# Fitting a minibinder to the katanin MIT domain

A phenylalanine stands on a helix of our target, the MIT domain-containing katanin p60 subunit A1 from Obtectomera. Along the same helix lie leucines, threonines and a glutamine, so a binder meets both oily and polar side chains. Ours is an 81-residue minibinder that faces this surface with its second and third helices.

Target sequence: MYAAGMTIMAVSVGEICENTKLAREMALMGNYESALVYYEGTVQMIHRLLITIADPTRKSKWQLVQKQMAREYEQLKATVATLQMFQHEGEKAITPLTSGKRHKNCCYSYIL

Starting binder: GQAEINRLRDEAERLLREVEEALASGKKSKDEAIAMGEEAADAQKRYYFALKRAGREDEAQRVLEEAIETAKLIVEVMLSN

Co-folded model of the target and the binder:
């Protein structure tokens, strides 16, 4: 869902939630190439969402989400770098992003 | 030599046990447990290359598999609430 009057830069909160879930699931499964793709995309979507938010309380909550996702992304990159020192080559990237069911405005509670 | 390999194995196993104990006890913060996990993975790397230099490829492969499990553990800690 997005606020009424949002324009061509509107970002779906549901899509952010779905990409967050996929990023974390891929990471837990050890599919780090796919996980990193979902993390990067999710961080970018949150950035775009933040540009559109005027309400300071809502903006602050999404800034916490942005911080959390960025931390996870950076740690996952560090973990992958450690494995790559064993000369482990990356796996082929998988991009199975599917738009799921729409989500309510409490998505940041799920992510945090 | 063999003494070096034994030392590296013991260090890697000790560090991984410490990660597991920290998680079981709950006494370490998330950030501390992650740092301990990365230290364990670094020790596994040193052991792995010592085995590779000694031509012990099957043993080195098992250590790599253990390091992958250590990486999975780090991710689980990162995502825990």
């Amino acid at each position: 869902m997005y606020a009424a009057g949002m324009t061509i830069m509107a970002v779906s909160v549901g899509e952010i939630c779905e990409n967050t879930k996929l990023a974390r699931e891929m990471a837990l499964m050890g599919n780090y190439e796919s996980a990193l793709v979902y993390y990067e995309g999710t961080v970018q979507m949150i950035h775009r969402l933040l540009i559109t938010i005027a309400d300071p309380t809502r903006k602050s909550k999404w800034q916490l989400v942005q911080k959390q996702m960025a931390r996870e992304y950076e740690q996952l990159k560090a973990t992958v770098a450690t494995l790559q020192m064993f000369q482990h080559e990356g796996e082929k990237a998988i991009t199975p992003l599917t738009s799921g069911k729409r989500h309510k405005n409490c998505c940041y509670s799920y992510i945090l | 030599g063999q003494a070096e390999i034994n030392r590296l194995r013991d260090e890697a196993e000790r560090l991984l046990r410490e990660v597991e104990e920290a998680l079981a006890s709950g006494k370490k913060s998330k950030d501390e447990a992650i740092a301990m996990g990365e230290e364990a993975a670094d020790a596994q790397k040193r052991y792995y290359f010592a085995l590779k230099r000694a031509g012990r490829e099957d043993e080195a492969q098992r250590v790599l598999e253990e390091a992958i499990e250590t990486a999975k553990l780090i991710v689980e800690v990162m995502l825990s609430n």

Every structure and every change in binding described here is a prediction, and none has been measured. Mutations are always in the binder, and each design is built on the best design so far and compared with it.

## Helix 3 and the patch around target A27 and L28

What happens with Q44I/V75L/M78F, where binder Q44 grazes target F86, V75 rests on target A27, L28 and Y32, and M78 lies against target E72 and Q75? Computed binding goes down sharply, and no reliable bound arrangement emerges. The bulkier side chains may crowd the interface, but we cannot single one out.

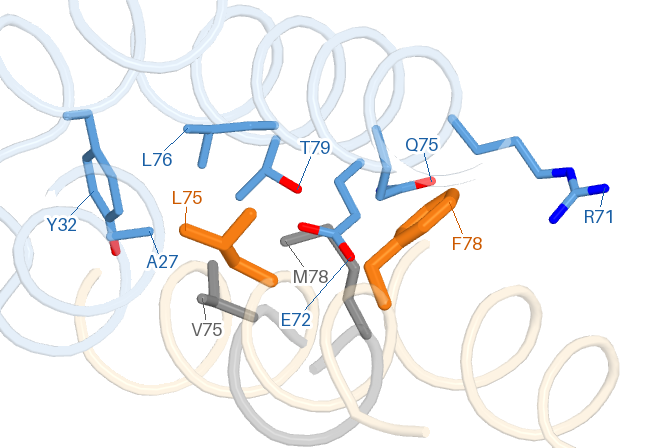
V75L and M78F laid onto the earlier pose near target A27, Y32, E72 and Q75, with old side chains gray, new ones orange and target residues blue. These views use one predicted model apiece and draw its polar contacts as dashes; the text follows the consensus of the predictions, so the two can differ.

Binder L79 leans on target R24 and L28, so what does the polar replacement L79Q do? Computed binding stays about level, and we keep leucine. The binder sits differently, with Q79 against target R71, so a similar outcome need not mean a similar interface.

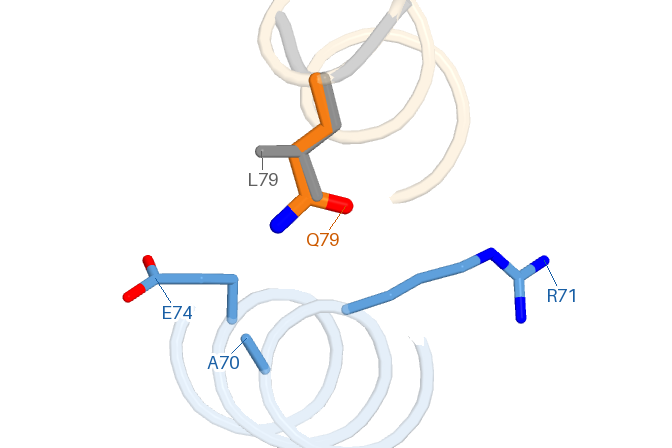
L79Q near target A70, R71 and E74, with the old binder laid onto the new pose.

## Helices 2 and 3 along the target face

What of A33L/F49H, given that binder A33 has no lasting contact with the target and F49 lies on target M85 and F86? The pair is predicted to stabilize the complex, and this becomes the best design so far. H49 forms a hydrogen bond to the backbone of target M85, which a phenylalanine side chain cannot do. That is a plausible reason, although A33L may contribute.

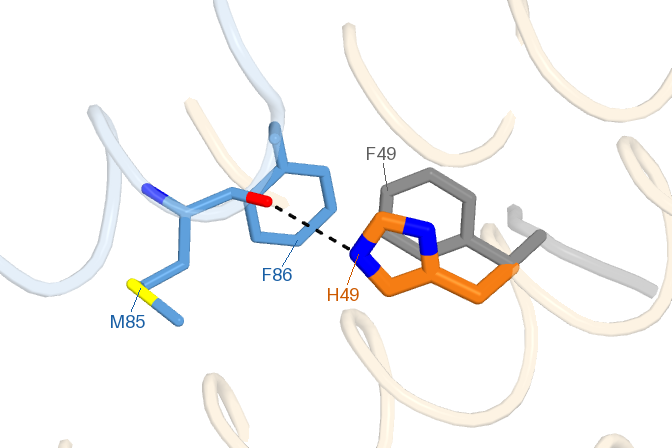
F49H beside target M85 and F86.

Binder Y48 touches target F86, and V75 touches target A27 and L28; how does Y48F/V75I fare? Computed binding goes down. F48 reaches target F86 and E89, while I75 keeps target A27 and exchanges L28 for Y32, L76 and T79. The hydrogen bond from binder H49 disappears, which may outweigh the new contacts.

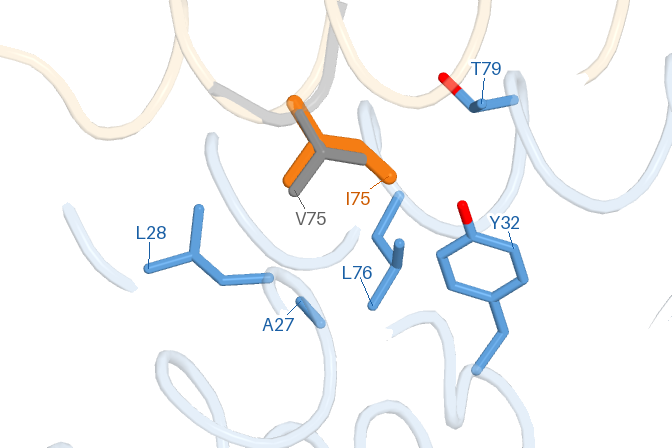
V75I among target A27, L28, Y32, L76 and T79.

Binder E38 hydrogen-bonds to target Q75, T79 and T82, K45 lies across target M85 and F86, and L79 meets target R24, L28 and E72. What would you expect of E38D/K45L/L79R? It is predicted to destabilize the complex severely, leaving the binder's placement uncertain. Reach and charge change together, so the cause stays open.

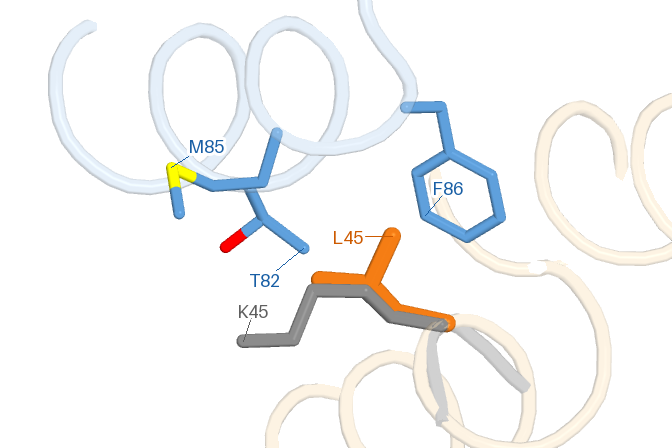
K45L laid onto the earlier pose near target T82, M85 and F86.

And L64F/A67E/M78L, where binder L64 and A67 both touch target F86, and M78 touches target E72 and Q75? Computed binding drops steeply, with no dependable complex to inspect. Burying a glutamate against an aromatic ring could be costly, though either companion mutation might also matter.

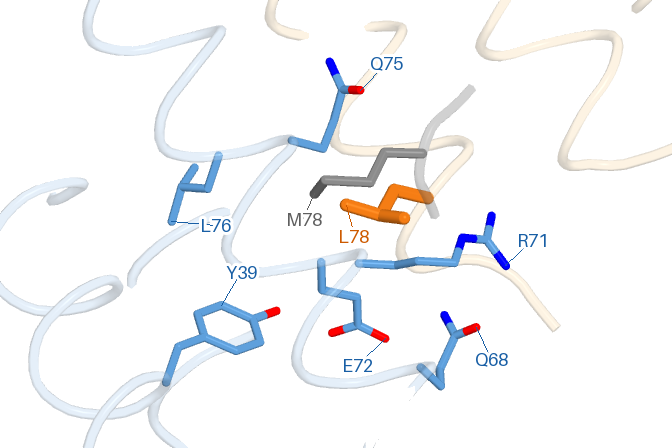
M78L near target Y39, R71, E72 and Q75.

Binder E76 only brushes target L28, while M78 rests on target E72 and Q75, so where does E76D/M78F take us? Computed binding goes far down, and the binder finds no convincing position. Both designs containing M78F behave this way, suggesting that a rigid ring fits less readily than flexible methionine, but neither tests it alone.

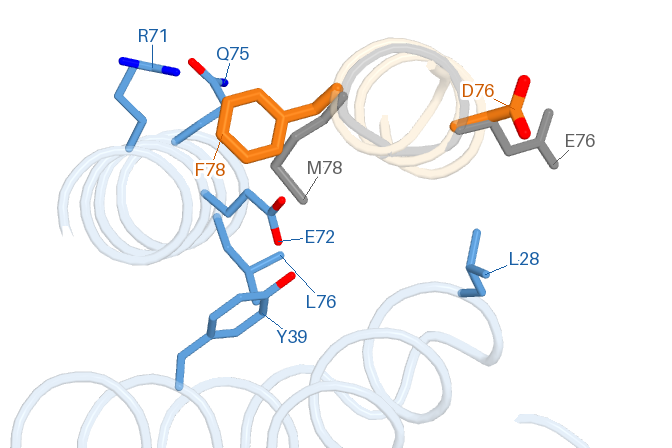
M78F and E76D laid onto the earlier pose near target L28, E72 and Q75.

What follows from I34A/Q61R/A71G, when binder I34 touches target Q75, Q61 has no regular partner, and A71 touches target L83? The predicted destabilization is large, and the docking becomes uncertain. Trimming side chains may remove useful packing, and glycine also tends to loosen a helix.

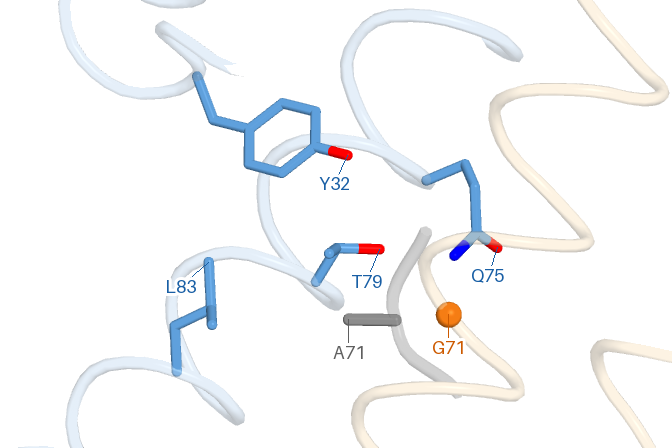
A71G near target Y32, Q75, T79 and L83.

What does V75L do alone, at the binder valine that meets target A27 and L28? It is enough to send computed binding sharply down, leaving no trustworthy contacts to read. Leucine is longer and branches farther from the backbone, so we can infer that this spot suits valine's compact shape.

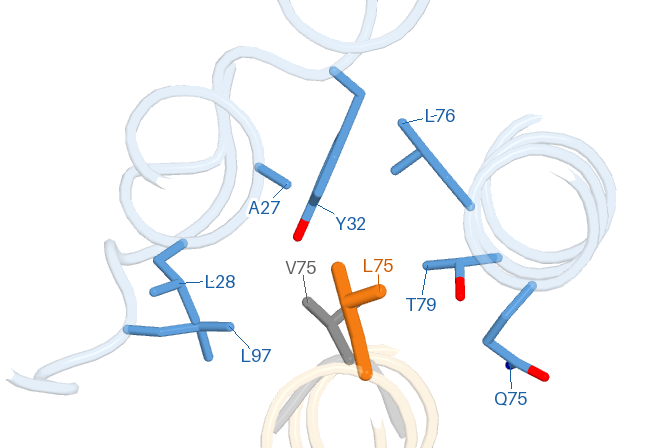
V75L among target A27, L28, Y32, L76 and T79.

## Around target F86 and T82

The ring of binder Y48 lies against target F86; what if Y48A removes it? This is predicted to destabilize the complex greatly, and no clear binding mode remains. Alanine is probably too short to cover the target's ring.

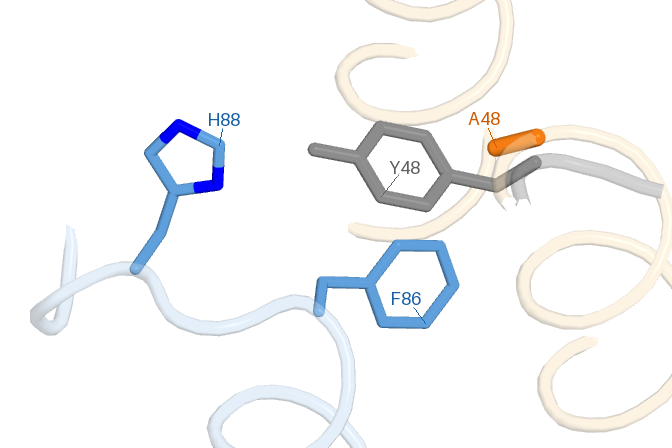
Y48A laid onto the earlier pose beside target F86 and H88.

What if Y48H replaces that same tyrosine on target F86 with a smaller ring? Computed binding goes up, and we carry H48 forward. Histidine keeps the contact with F86. A compact, polar ring may suit this spot, though the contacts alone do not explain its advantage over tyrosine.

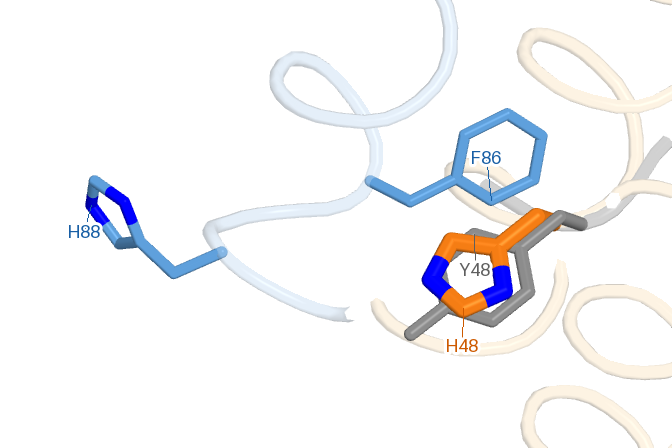
Y48H beside target F86 and H88.

How about E38D/K45R, which shortens the binder acid bonded to target Q75, T79 and T82 and swaps the lysine lying on target M85 and F86? Computed binding is essentially unchanged, and the pair is not adopted. R45 keeps the lysine's partners, D38 merely grazes target T79, and binder H49 loses its bond to target M85. Why these losses cost so little is unclear.

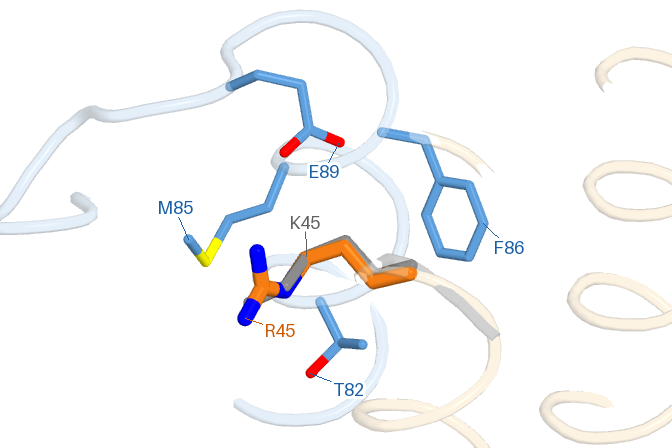
K45R near target T82, M85, F86 and E89.

Binder A67 sits against target F86, so what comes of enlarging it with A67V? Computed binding falls a long way. V67 still touches F86, but the binder shifts. Its K45 and H48 gain hydrogen bonds to target T82 and E89, respectively, while E38 loses those to target T79 and T82 and H49 loses its bond to target M85. The extra bulk seems to push the helices out of place.

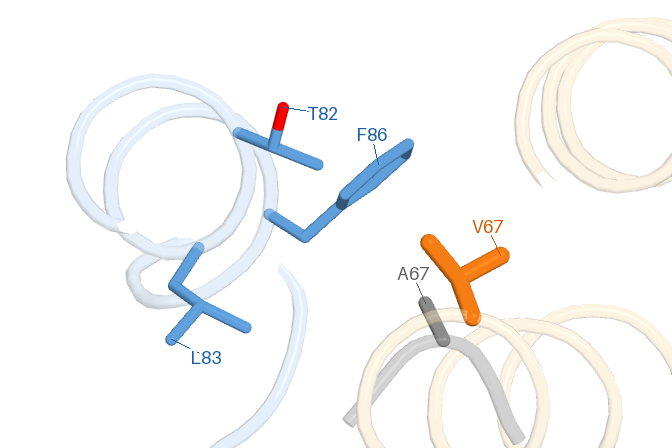
A67V near target T82, L83 and F86.

Binder A41 only skims target T82 and F86, between E38, bonded to target Q75, T79 and T82, and K45, resting on target M85 and F86. What does E38D/A41L/K45R give? It is predicted to stabilize the complex, and all three mutations join the best design so far. L41 presses on T82, D38 hydrogen-bonds to Q75, and R45 retains M85 and F86. Since E38D/K45R alone is neutral, A41L makes the difference in this setting, probably by filling space beside the threonine.

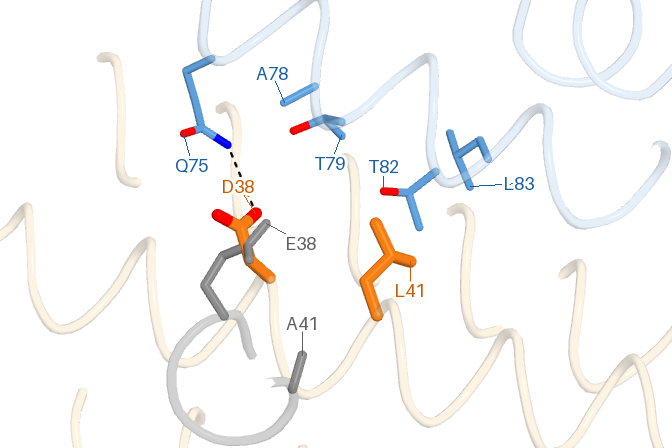
E38D and A41L near target Q75, T79, T82 and L83.

## From target Q75 across to C107 and Y110

What should we expect from E65I/A71G/K72R, where binder E65 brushes target Y110, A71 rests on target L83, and K72 brushes target Y32? Computed binding goes down heavily. The binder adopts another orientation, with I65 lacking a stable partner, G71 grazing target A78 and T82, and R72 lying on target Q75 and bonding to it through its own backbone. Both designs with A71G fare badly, which hints that alanine's methyl group matters without proving it.

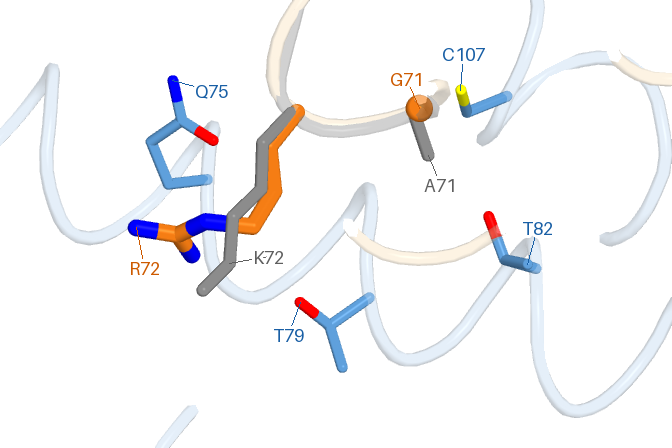
A71G and K72R near target Q75, T79, T82 and C107, with the old binder laid onto the new pose.

Binder I34 touches target Q75, L41 touches target T82, and L64 touches target F86 and C107; which way does I34R/L41A/L64F go? It is predicted to destabilize the complex. R34 hydrogen-bonds to target Q75 and T79, and F64 meets target L83, F86 and Y110. But the binder shifts, A41 makes only glancing contact, and D38 loses its bond to target Q75. Giving up leucine at 41 is a likely part of the cost.

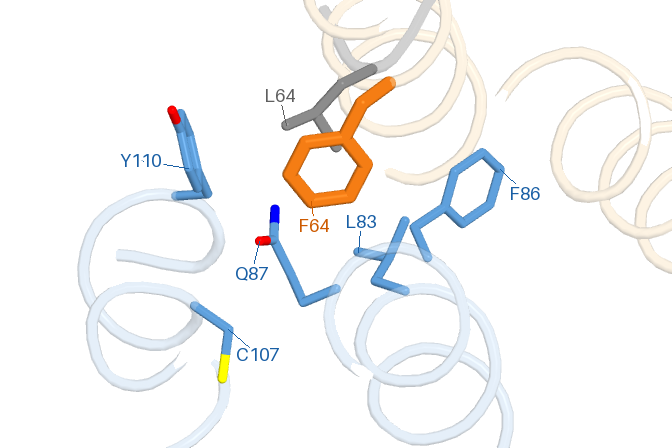
L64F among target L83, F86, C107 and Y110.

What about R53H/L64R, with binder R53 just reaching target E89 and L64 lying on target F86 and C107? Computed binding holds roughly steady, so neither mutation is kept. H53 has no consistent partner, R64 meets target F86 and Q87, and binder Q44 settles against F86. Arginine's long carbon stem may stand in for leucine.

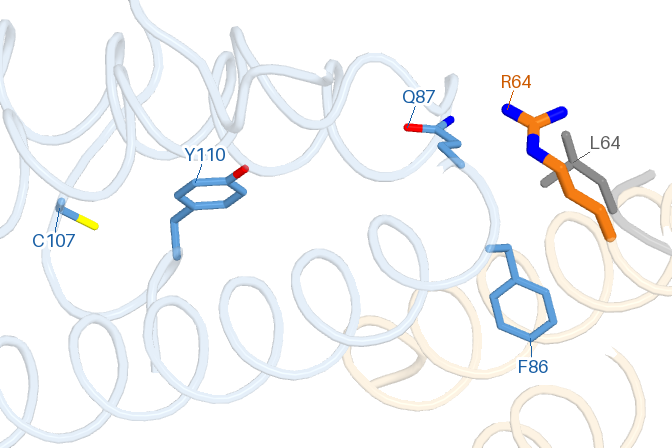
L64R near target F86, Q87, C107 and Y110.

Binder K30 makes no sustained contact, I68 rests on target Y110, and M78 lies along target E72 and Q75. How does K30R/I68L/M78Y compare? Computed binding goes down. R30 still lacks a partner, L68 turns to target L83 and I111, and Y78 keeps methionine's neighbors. The lost Y110 contact or the ring at 78 could be responsible.

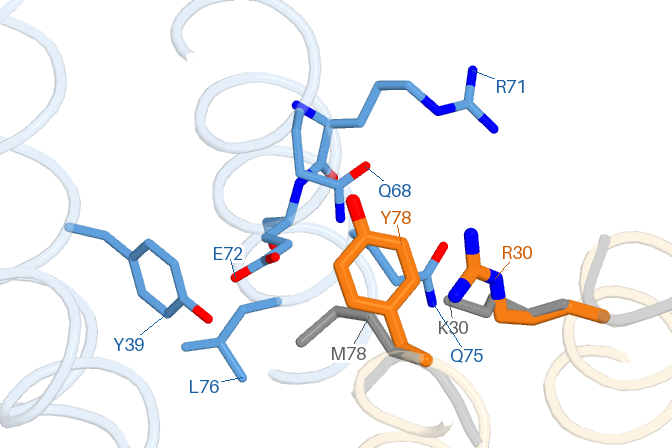
M78Y and K30R, shown with target Y39, R71, E72 and Q75.

## The whole interface

The best design overall carries A33L/E38D/A41L/K45R/Y48H/F49H. Its computed binding is far above the starting binder's, and its interface is predicted with confidence. Here binder D31 forms a salt bridge with target R71, and H49 rests against target E89, so its earlier bond to M85 may be dispensable.

Final binder: GQAEINRLRDEAERLLREVEEALASGKKSKDELIAMGDEALDAQRRYHHALKRAGREDEAQRVLEEAIETAKLIVEVMLSN

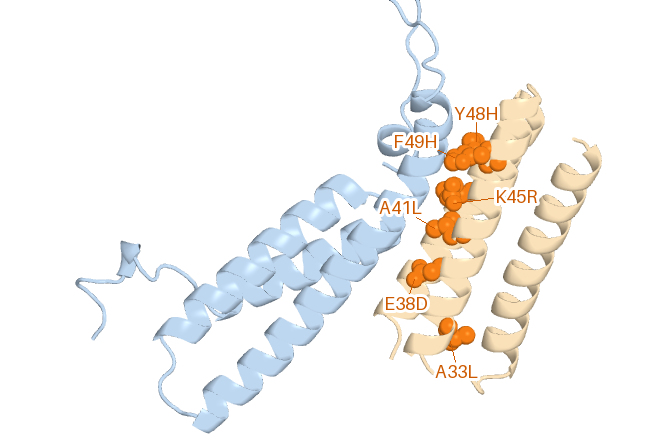
The final complex, with the target pale blue, the binder pale orange and side chains that differ from the start as orange spheres.

What, then, does this target want? The predictions favor surrounding target F86 with a histidine ring at binder position 48, a small alanine at 67, and side chains with long carbon portions at 45 and 64, with histidine at 49 nearby. Along the polar stretch, they favor leucine at binder 41 against target T82, with I34 and an acid at 38 meeting target Q75.

On helix 3, they favor keeping valine at 75 against target A27 and L28, with L79 beside it. Less certainly, because these positions change only alongside others, they favor A71 on target L83, I68 on target Y110, and flexible M78 along target E72 and Q75. They argue against extra bulk at binder 67 or 75, removing the ring at 48 and, more tentatively, glycine at 71 or an aromatic ring at 78.